Interviewer: The starting design is a nanobody against NinB protein, with this sequence: QVQLQESGGGLVQAGGSLRLSCAVSGSVYIILETDWYRQAPGKQRELVASLLLLGKTDYADSVKGRFTITRDNAKNTVYLQMNSLKPEDTAVYYCHAAAYGSGNKKDVYDYWGQGTQVTVSS

The NinB sequence is: MRQRMLNPKSFLLIGASQQAAAQAFLANLPLDADEPLEVVVRERQKPRRMSQNALMWAGPLRDISEQAWVQGQRFAAEVWHEQFKRDYLPEEFDPELCLEGYRKWDFTPRGDRVLVGSTTMLTRRGMTQYLQMVEAAGAALGVQFGAREGQ

Here is the predicted structure of the unmutated complex.
């Protein structure tokens, strides 16, 4: 009789008691050589409390869109987002900055370069670094960040 | 609509120089990127140089130190200064822009010039 697949289970190995709980769980798993279980151990990727993309739109991109003047005009936050992706997204895959599958550029069959990179494919560290560059660019244009002190 | 007009191509001896121009006309909201590509017969197009809205430039390795992309905002024109030309630089050179069009501020469009021939004789 074949065993059924188990639901996925995760343990945070913060200390000895959590390690002991994980050991006890493994010790009691049903085993079937025809349908083996897989154990994966990896560093935790922390869930973001609030999307870093949402914070970017509500903060830095909004502040830049309202305050920065270039050649006598201001631009919508969407325009700045497209420009900053071109400027500041990682050019090549870096596992500390990028999630698996990340690419900045793709090419048409004719050889034309197309931006396919997305801030949603950055790690927490990658997004933090990206936003630091966005804020530095805004500061160079005279933008004051975090000006929403009197809601 | 947006039009790109290249000029400045021609025949030049190896070691010589040319300056290509790309005049941008028509209704455009924002130009995010202006580029030069080249295409030799039987080959794919190759990105040669890029100029972004805030002035960042990038170059193909084969032309670094020899080619310079610049912009004159008063003339709405982008230039490619090509020095120390080699026979391998022989190609049709295309101006390209990635921009928001004036009638649709949600989408980025690609605009291309007609191309200008550069021929470098040995």
């Amino acid at each position: 009789m074949r065993q059924r697949m188990l639901n996925p289970k995760s343990f945070l190995l913060i200390g000895a008691s959590q390690q002991a709980a994980a050991q006890a769980f493994l010790a009691n798993l049903p085993l079937d050589a025809d349908e083996p279980l897989e154990v994966v151990v990896r560093e935790r990727q922390k869930p973001r409390r609030m999307s870093q993309n949402a914070l970017m739109w509500a903060g830095p991109l909004r502040d830049i869109s309202e305050q920065a003047w270039v050649q006598g005009q201001r631009f919508a936050a969407e325009v700045w987002h497209e420009q900053f992706k071109r400027d500041y997204l990682p050019e090549e895959f870096d596992p500390e900055l990028c999630l698996e599958g990340y690419r900045k550029w793709d090419f048409t069959p004719r050889g034309d370069r197309v931006l396919v990179g997305s801030t949603t494919m950055l790690t927490r560290r990658g997004m933090t670094q990206y936003l630091q560059m966005v804020e530095a660019a805004g500061a160079a244009l005279g933008v004051q960040f975090g000006a929403r002190e009197g809601q | 609509q947006v039009q790109l007009q290249e000029s400045g191509g021609g025949l030049v001896q190896a070691g010589g120089s040319l300056r290509l121009s790309c005049a941008v006309s028509g209704s455009v909201y924002i130009i995010l990127e202006t580029d030069w590509y080249r295409q030799a017969p039987g080959k794919q197009r190759e990105l040669v140089a890029s100029l972004l809205l805030l002035g960042k430039t990038d170059y193909a390795d084969s032309v670094k130190g020899r080619f310079t992309i610049t912009r004159d905002n008063a003339k709405n024109t982008v230039y490619l200064q090509m020095n120390s030309l080699k026979p391998e630089d022989t190609a049709v050179y295309y101006c390209h822009a990635a921009a928001y069009g004036s009638g649709n501020k949600k989408d980025v469009y690609d605009y291309w010039g007609q191309g200008t021939q550069v021929t470098v004789s040995s």

How does the nanobody sit?

Designer: The structures and binding effects here are all computational predictions, not measurements. Numbering runs sequentially along each chain, not by an antibody scheme.

The binder's Ile30, Leu32, Leu52, Leu53, Leu54, Tyr100 and Val108 cover a mostly helical target stretch from Phe75 to Asp87. Its framework meets target Pro109 to Arg113, and its Glu33 forms salt bridges with target Arg86 and Arg113.

Interviewer: The first mutant changes binder leucine 53 to phenylalanine, serine 102 to leucine and lysine 105 to proline. Leu53, in CDR2, rests against target Gln83, while the two CDR3 residues have no stable contact. Weaker or stronger?

Designer: Weaker, by prediction, with no reliable placement on the target. Extra bulk or a constrained CDR3 could be responsible, but the three swaps can't be separated.

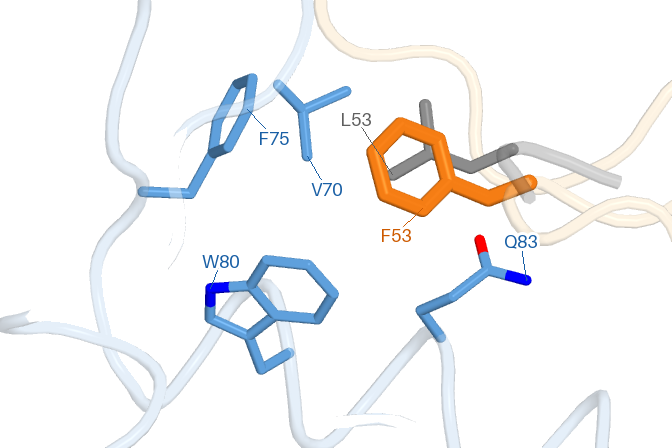
Leucine 53 to phenylalanine, with the old side chain gray, the new one orange, and target Val70, Phe75, Trp80 and Gln83 blue. These views use one predicted model apiece and draw its polar contacts as dashes; some don't hold up in repeat predictions, and the text doesn't count them.

Interviewer: In CDR3, binder Tyr100 lies against target Val79. Is tyrosine 100 to lysine better, worse or a tie?

Designer: Worse, as modelled, and the pose is uncertain. A flexible, charged chain probably covers valine less well than a ring does.

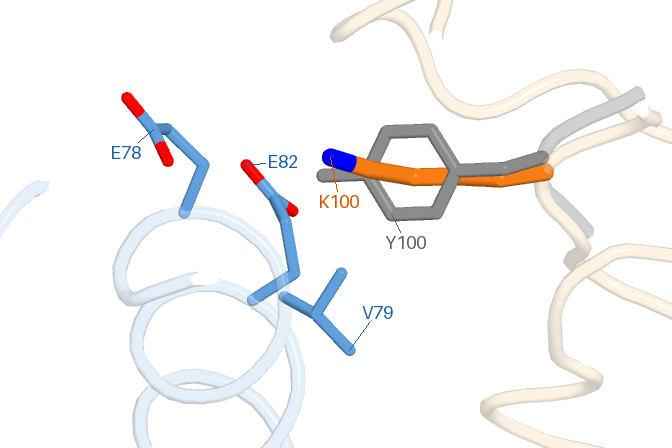
Tyrosine 100 to lysine, with target Glu78, Val79 and Glu82.

Interviewer: Binder Asp58, in CDR2, makes no lasting contact. Does aspartate 58 to serine give better affinity?

Designer: Yes, predicted affinity improves, and this becomes the parent, the design that new mutants build on and are compared with. Serine makes no lasting contact either, so contacts don't explain the gain.

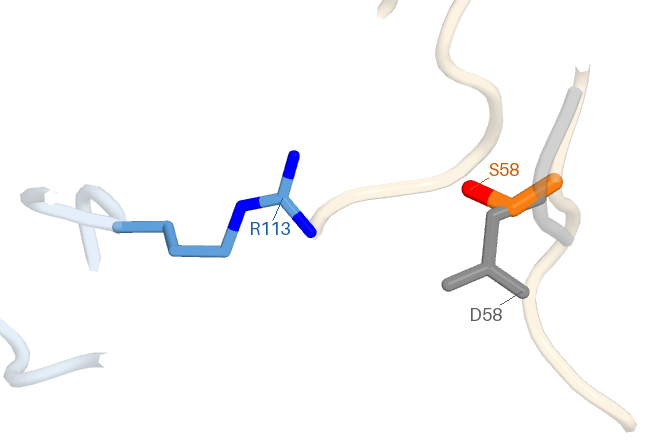
Aspartate 58 to serine, with target Arg113.

Interviewer: Binder Leu32, in CDR1, sits against target Glu82 and Arg86. True or false: leucine 32 to phenylalanine would favor binding.

Designer: False; it is predicted to disfavor binding strongly. No dependable pose emerges. The ring may be too bulky this close to the helix.

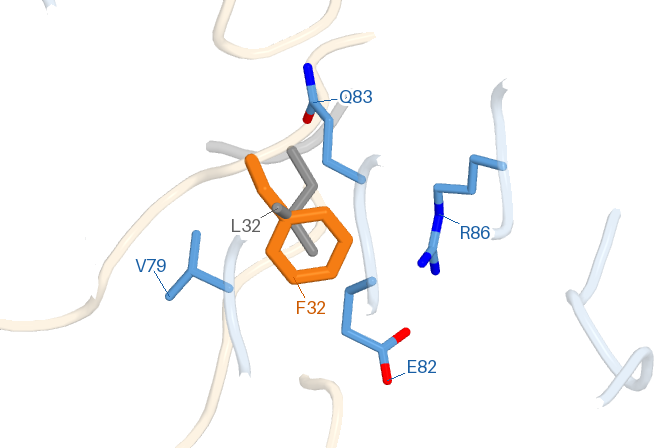
Leucine 32 to phenylalanine, with target Val79, Glu82, Gln83 and Arg86.

Interviewer: At that same contact, how does leucine 32 to threonine fare against the parent?

Designer: Far worse in the prediction, with its placement unresolved. Shorter and more polar, threonine probably can't match leucine's packing against the carbon stretches of target Glu82 and Arg86.

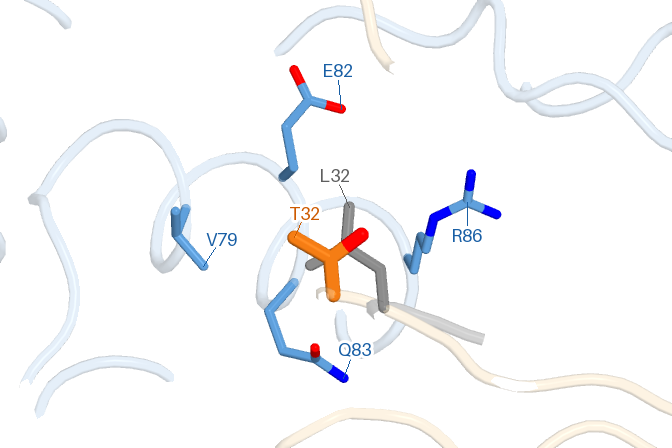
Leucine 32 to threonine, with target Val79, Glu82, Gln83 and Arg86.

Interviewer: True or false: with leucine 32 to tryptophan there, the mutant binds less tightly than the parent.

Designer: True, it is expected to bind less tightly, again without a clear pose. Both larger rings and a smaller polar residue lose, suggesting that this spot suits leucine's size and shape.

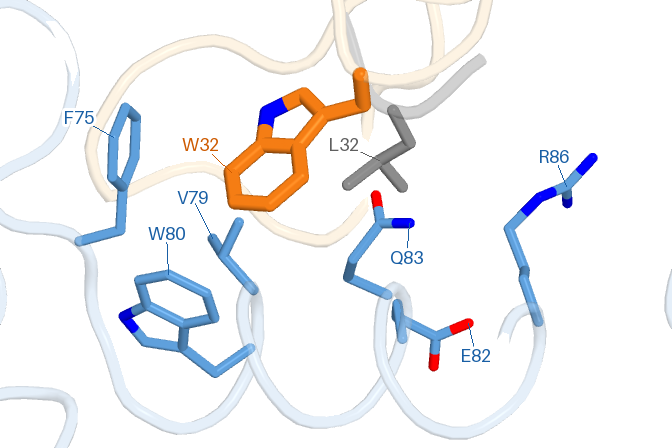
Leucine 32 to tryptophan, with target residues including Trp80, Glu82, Gln83 and Arg86.

Interviewer: In this parent, binder Tyr100 touches target Val79 and hydrogen-bonds to the backbone of target Glu78. Weaker or stronger with tyrosine 100 to histidine?

Designer: Neither, as computed, so the parent stays. Histidine keeps the Val79 contact without the hydrogen bond. Given the lysine result, a ring against valine may matter more than that bond.

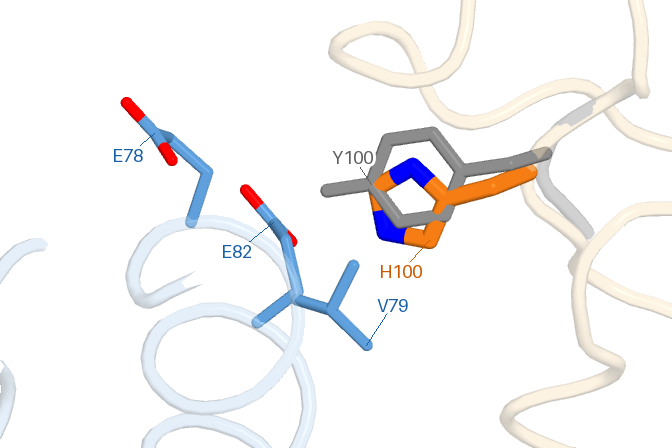
Tyrosine 100 to histidine, with target Glu78, Val79 and Glu82.

Interviewer: Binder Leu54, in CDR2, nestles against target Val70 and Trp80. Would you call leucine 54 to asparagine better, worse or a tie?

Designer: Worse, by a large predicted margin, and no trustworthy pose appears. Asparagine is close to leucine in size, so its polar amide is the likely mismatch with this hydrophobic patch.

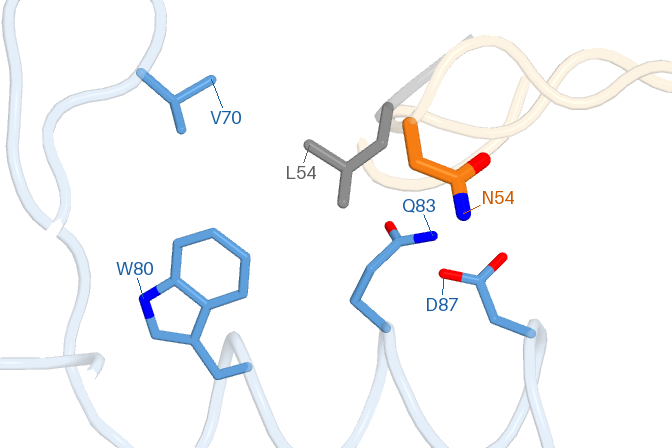
Leucine 54 to asparagine, overlaid on the parent's pose, with target Val70, Trp80, Gln83 and Asp87.

Interviewer: Binder Lys56, also in CDR2, only grazes target Asp87. Does lysine 56 to tyrosine improve affinity?

Designer: No, computed affinity is much poorer, and the placement is uncertain. Lysine's positive charge may help near the aspartate even with little contact, or the ring may not fit.

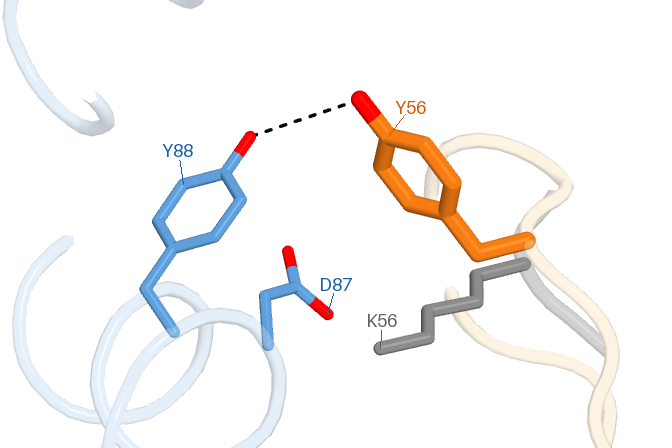
Lysine 56 to tyrosine, with target Asp87 and Tyr88.

Interviewer: Back at target Val70 and Trp80, true or false: changing binder leucine 54 to phenylalanine would favor binding.

Designer: False; modelled binding is about unchanged, so leucine stays. The ring keeps both contacts and adds target Phe75 and Gln83, while binder Leu52 also reaches Gln83. The patch seems to accept another hydrophobic residue, though more contacts bring no evident benefit.

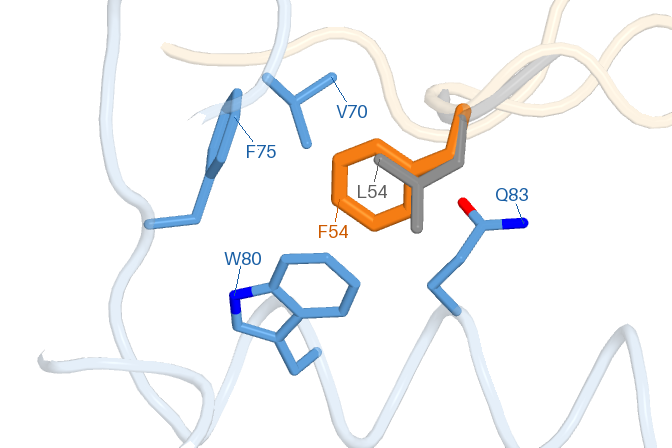
Leucine 54 to phenylalanine, with the parent overlaid on the new pose beside target Val70, Phe75, Trp80 and Gln83.

Interviewer: How does leucine 54 to lysine fare on that patch?

Designer: It is predicted to fare far worse, with no convincing pose. Burying a charge against valine and tryptophan is probably costly, in keeping with the asparagine result.

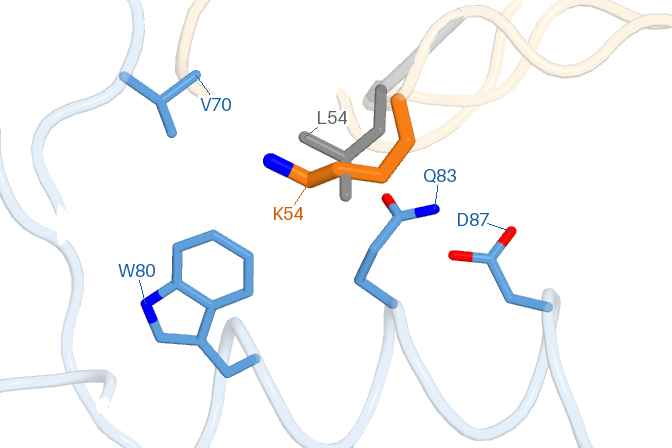
Leucine 54 to lysine, overlaid on the parent's pose, with target Val70, Trp80, Gln83 and Asp87.

Interviewer: Binder Ile30, in CDR1, contacts target Phe75 and Val79. True or false: isoleucine 30 to valine loosens binding.

Designer: False; predicted binding is much tighter, and this is the new parent, with Ser58 retained. Valine keeps only the Phe75 contact. Binder Tyr29 now meets Phe75 too, binder Asp35 forms a salt bridge with target Arg113, and binder Leu52 regains target Asp87, while binder Leu54 loses target Val70. Removing one methyl group may let the whole interface settle differently.

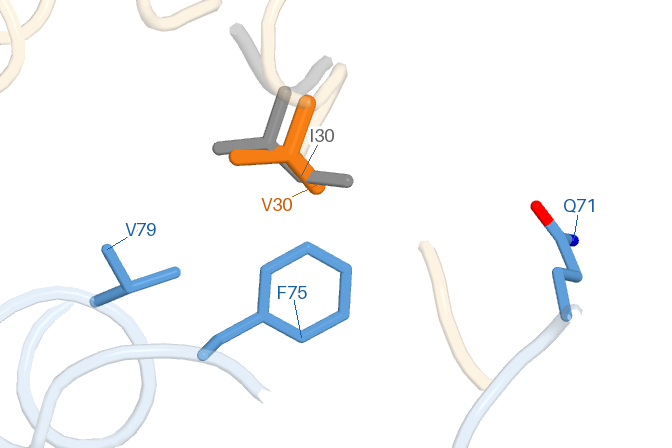
Isoleucine 30 to valine, with target Gln71, Phe75 and Val79.

Interviewer: Take glycine 101 to serine, serine 102 to glutamate and tyrosine 109 to glutamine together, all in the binder's CDR3 and none in steady contact. Weaker or stronger?

Designer: Stronger, as modelled, so all three join the parent. The new residues make no steady contact either, though binder Leu32 gains target Gln83. An indirect effect on loop shape is possible, but no single swap can take the credit.

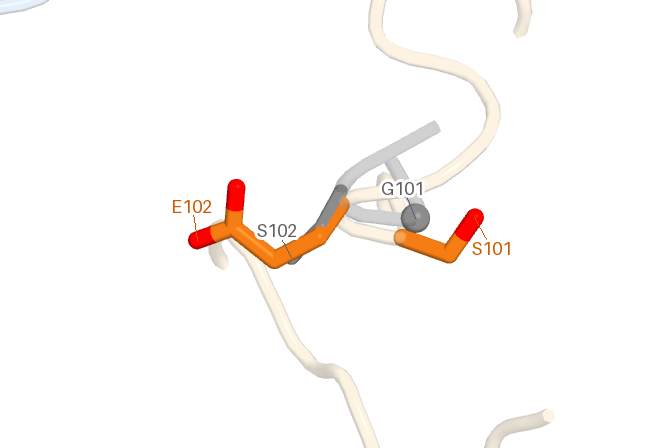
Glycine 101 to serine and serine 102 to glutamate, with no target residue close enough to draw.

Interviewer: Binder Leu52, in CDR2, lies against target Arg86 and Asp87. Leucine 52 to isoleucine: better, worse or a tie?

Designer: Far worse, by prediction. Isoleucine keeps Asp87 but loses Arg86. Binder Leu32 also loses target Gln83, although binder Asn73 gains a hydrogen bond to target Gln71. Branching nearer the backbone probably disturbs the fit along the helix.

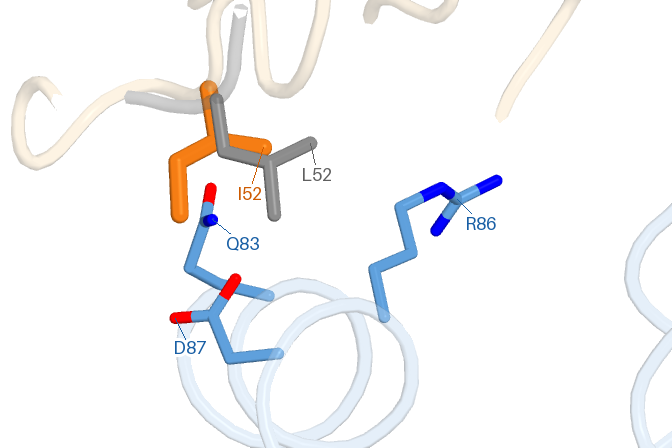
Leucine 52 to isoleucine, with target Gln83, Arg86 and Asp87.

Interviewer: Binder Leu54 now touches only target Trp80. Does leucine 54 to tyrosine give better affinity than the parent has?

Designer: No, expected affinity is much poorer. Tyrosine leaves Trp80 and merely brushes target Gln83, Asp87 and Tyr88. Again binder Asn73 bonds to target Gln71, and binder Leu32 loses Gln83. The hydroxyl may suit the hydrophobic patch poorly, though phenylalanine's tie comes from a different parent, so the comparison is imperfect.

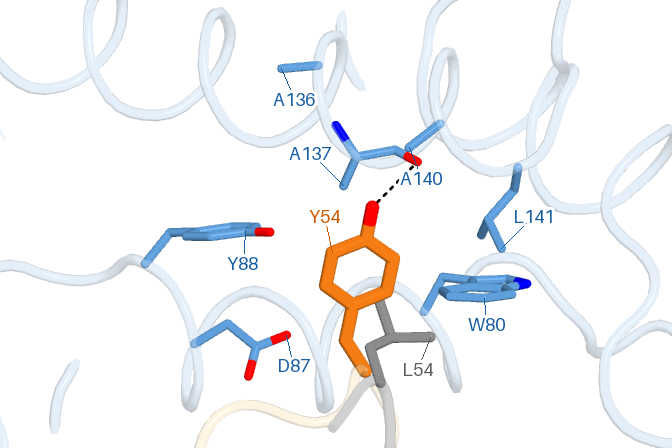
Leucine 54 to tyrosine, with target residues including Trp80, Asp87 and Tyr88.

Interviewer: Which design comes out best overall?

Designer: The one with Val30, Ser58, Ser101, Glu102 and Gln109. It is predicted to bind far better than the start, with a confidently modelled interface.

Its sequence is: QVQLQESGGGLVQAGGSLRLSCAVSGSVYVILETDWYRQAPGKQRELVASLLLLGKTSYADSVKGRFTITRDNAKNTVYLQMNSLKPEDTAVYYCHAAAYSEGNKKDVQDYWGQGTQVTVSS

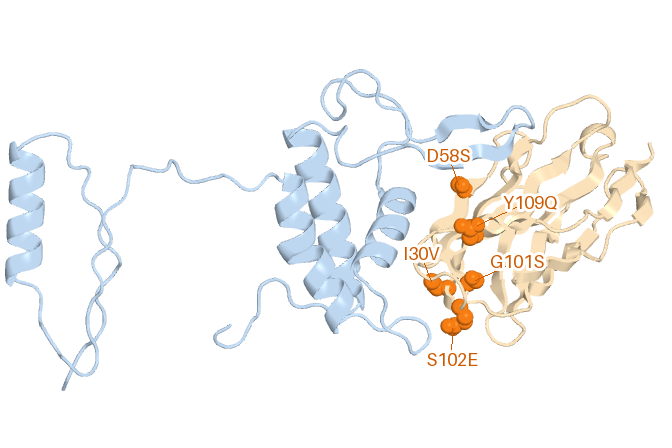
The final complex, with the target pale blue, the binder pale orange and side chains that differ from the start as orange spheres.

Interviewer: So what does this target want from a binder?

Designer: The predictions favor closely fitted hydrophobic side chains along the helical stretch: valine at binder position 30 against target Phe75, and leucines at 32 and 52, both against target Arg86. Position 54 needs a nonpolar residue, leucine or phenylalanine, against target Trp80, and position 100 suits a ring, tyrosine or histidine, against target Val79. They also favor keeping binder Lys56 and adopting Ser58 and the three CDR3 swaps as a set.

Binder Glu33's salt bridges and the framework's hydrogen bonds to the target backbone persist in the best design, though no swap tests them. The predictions argue against polar or charged groups at 54, aromatics or threonine at 32, isoleucine at 52, tyrosine at 56 and lysine at 100.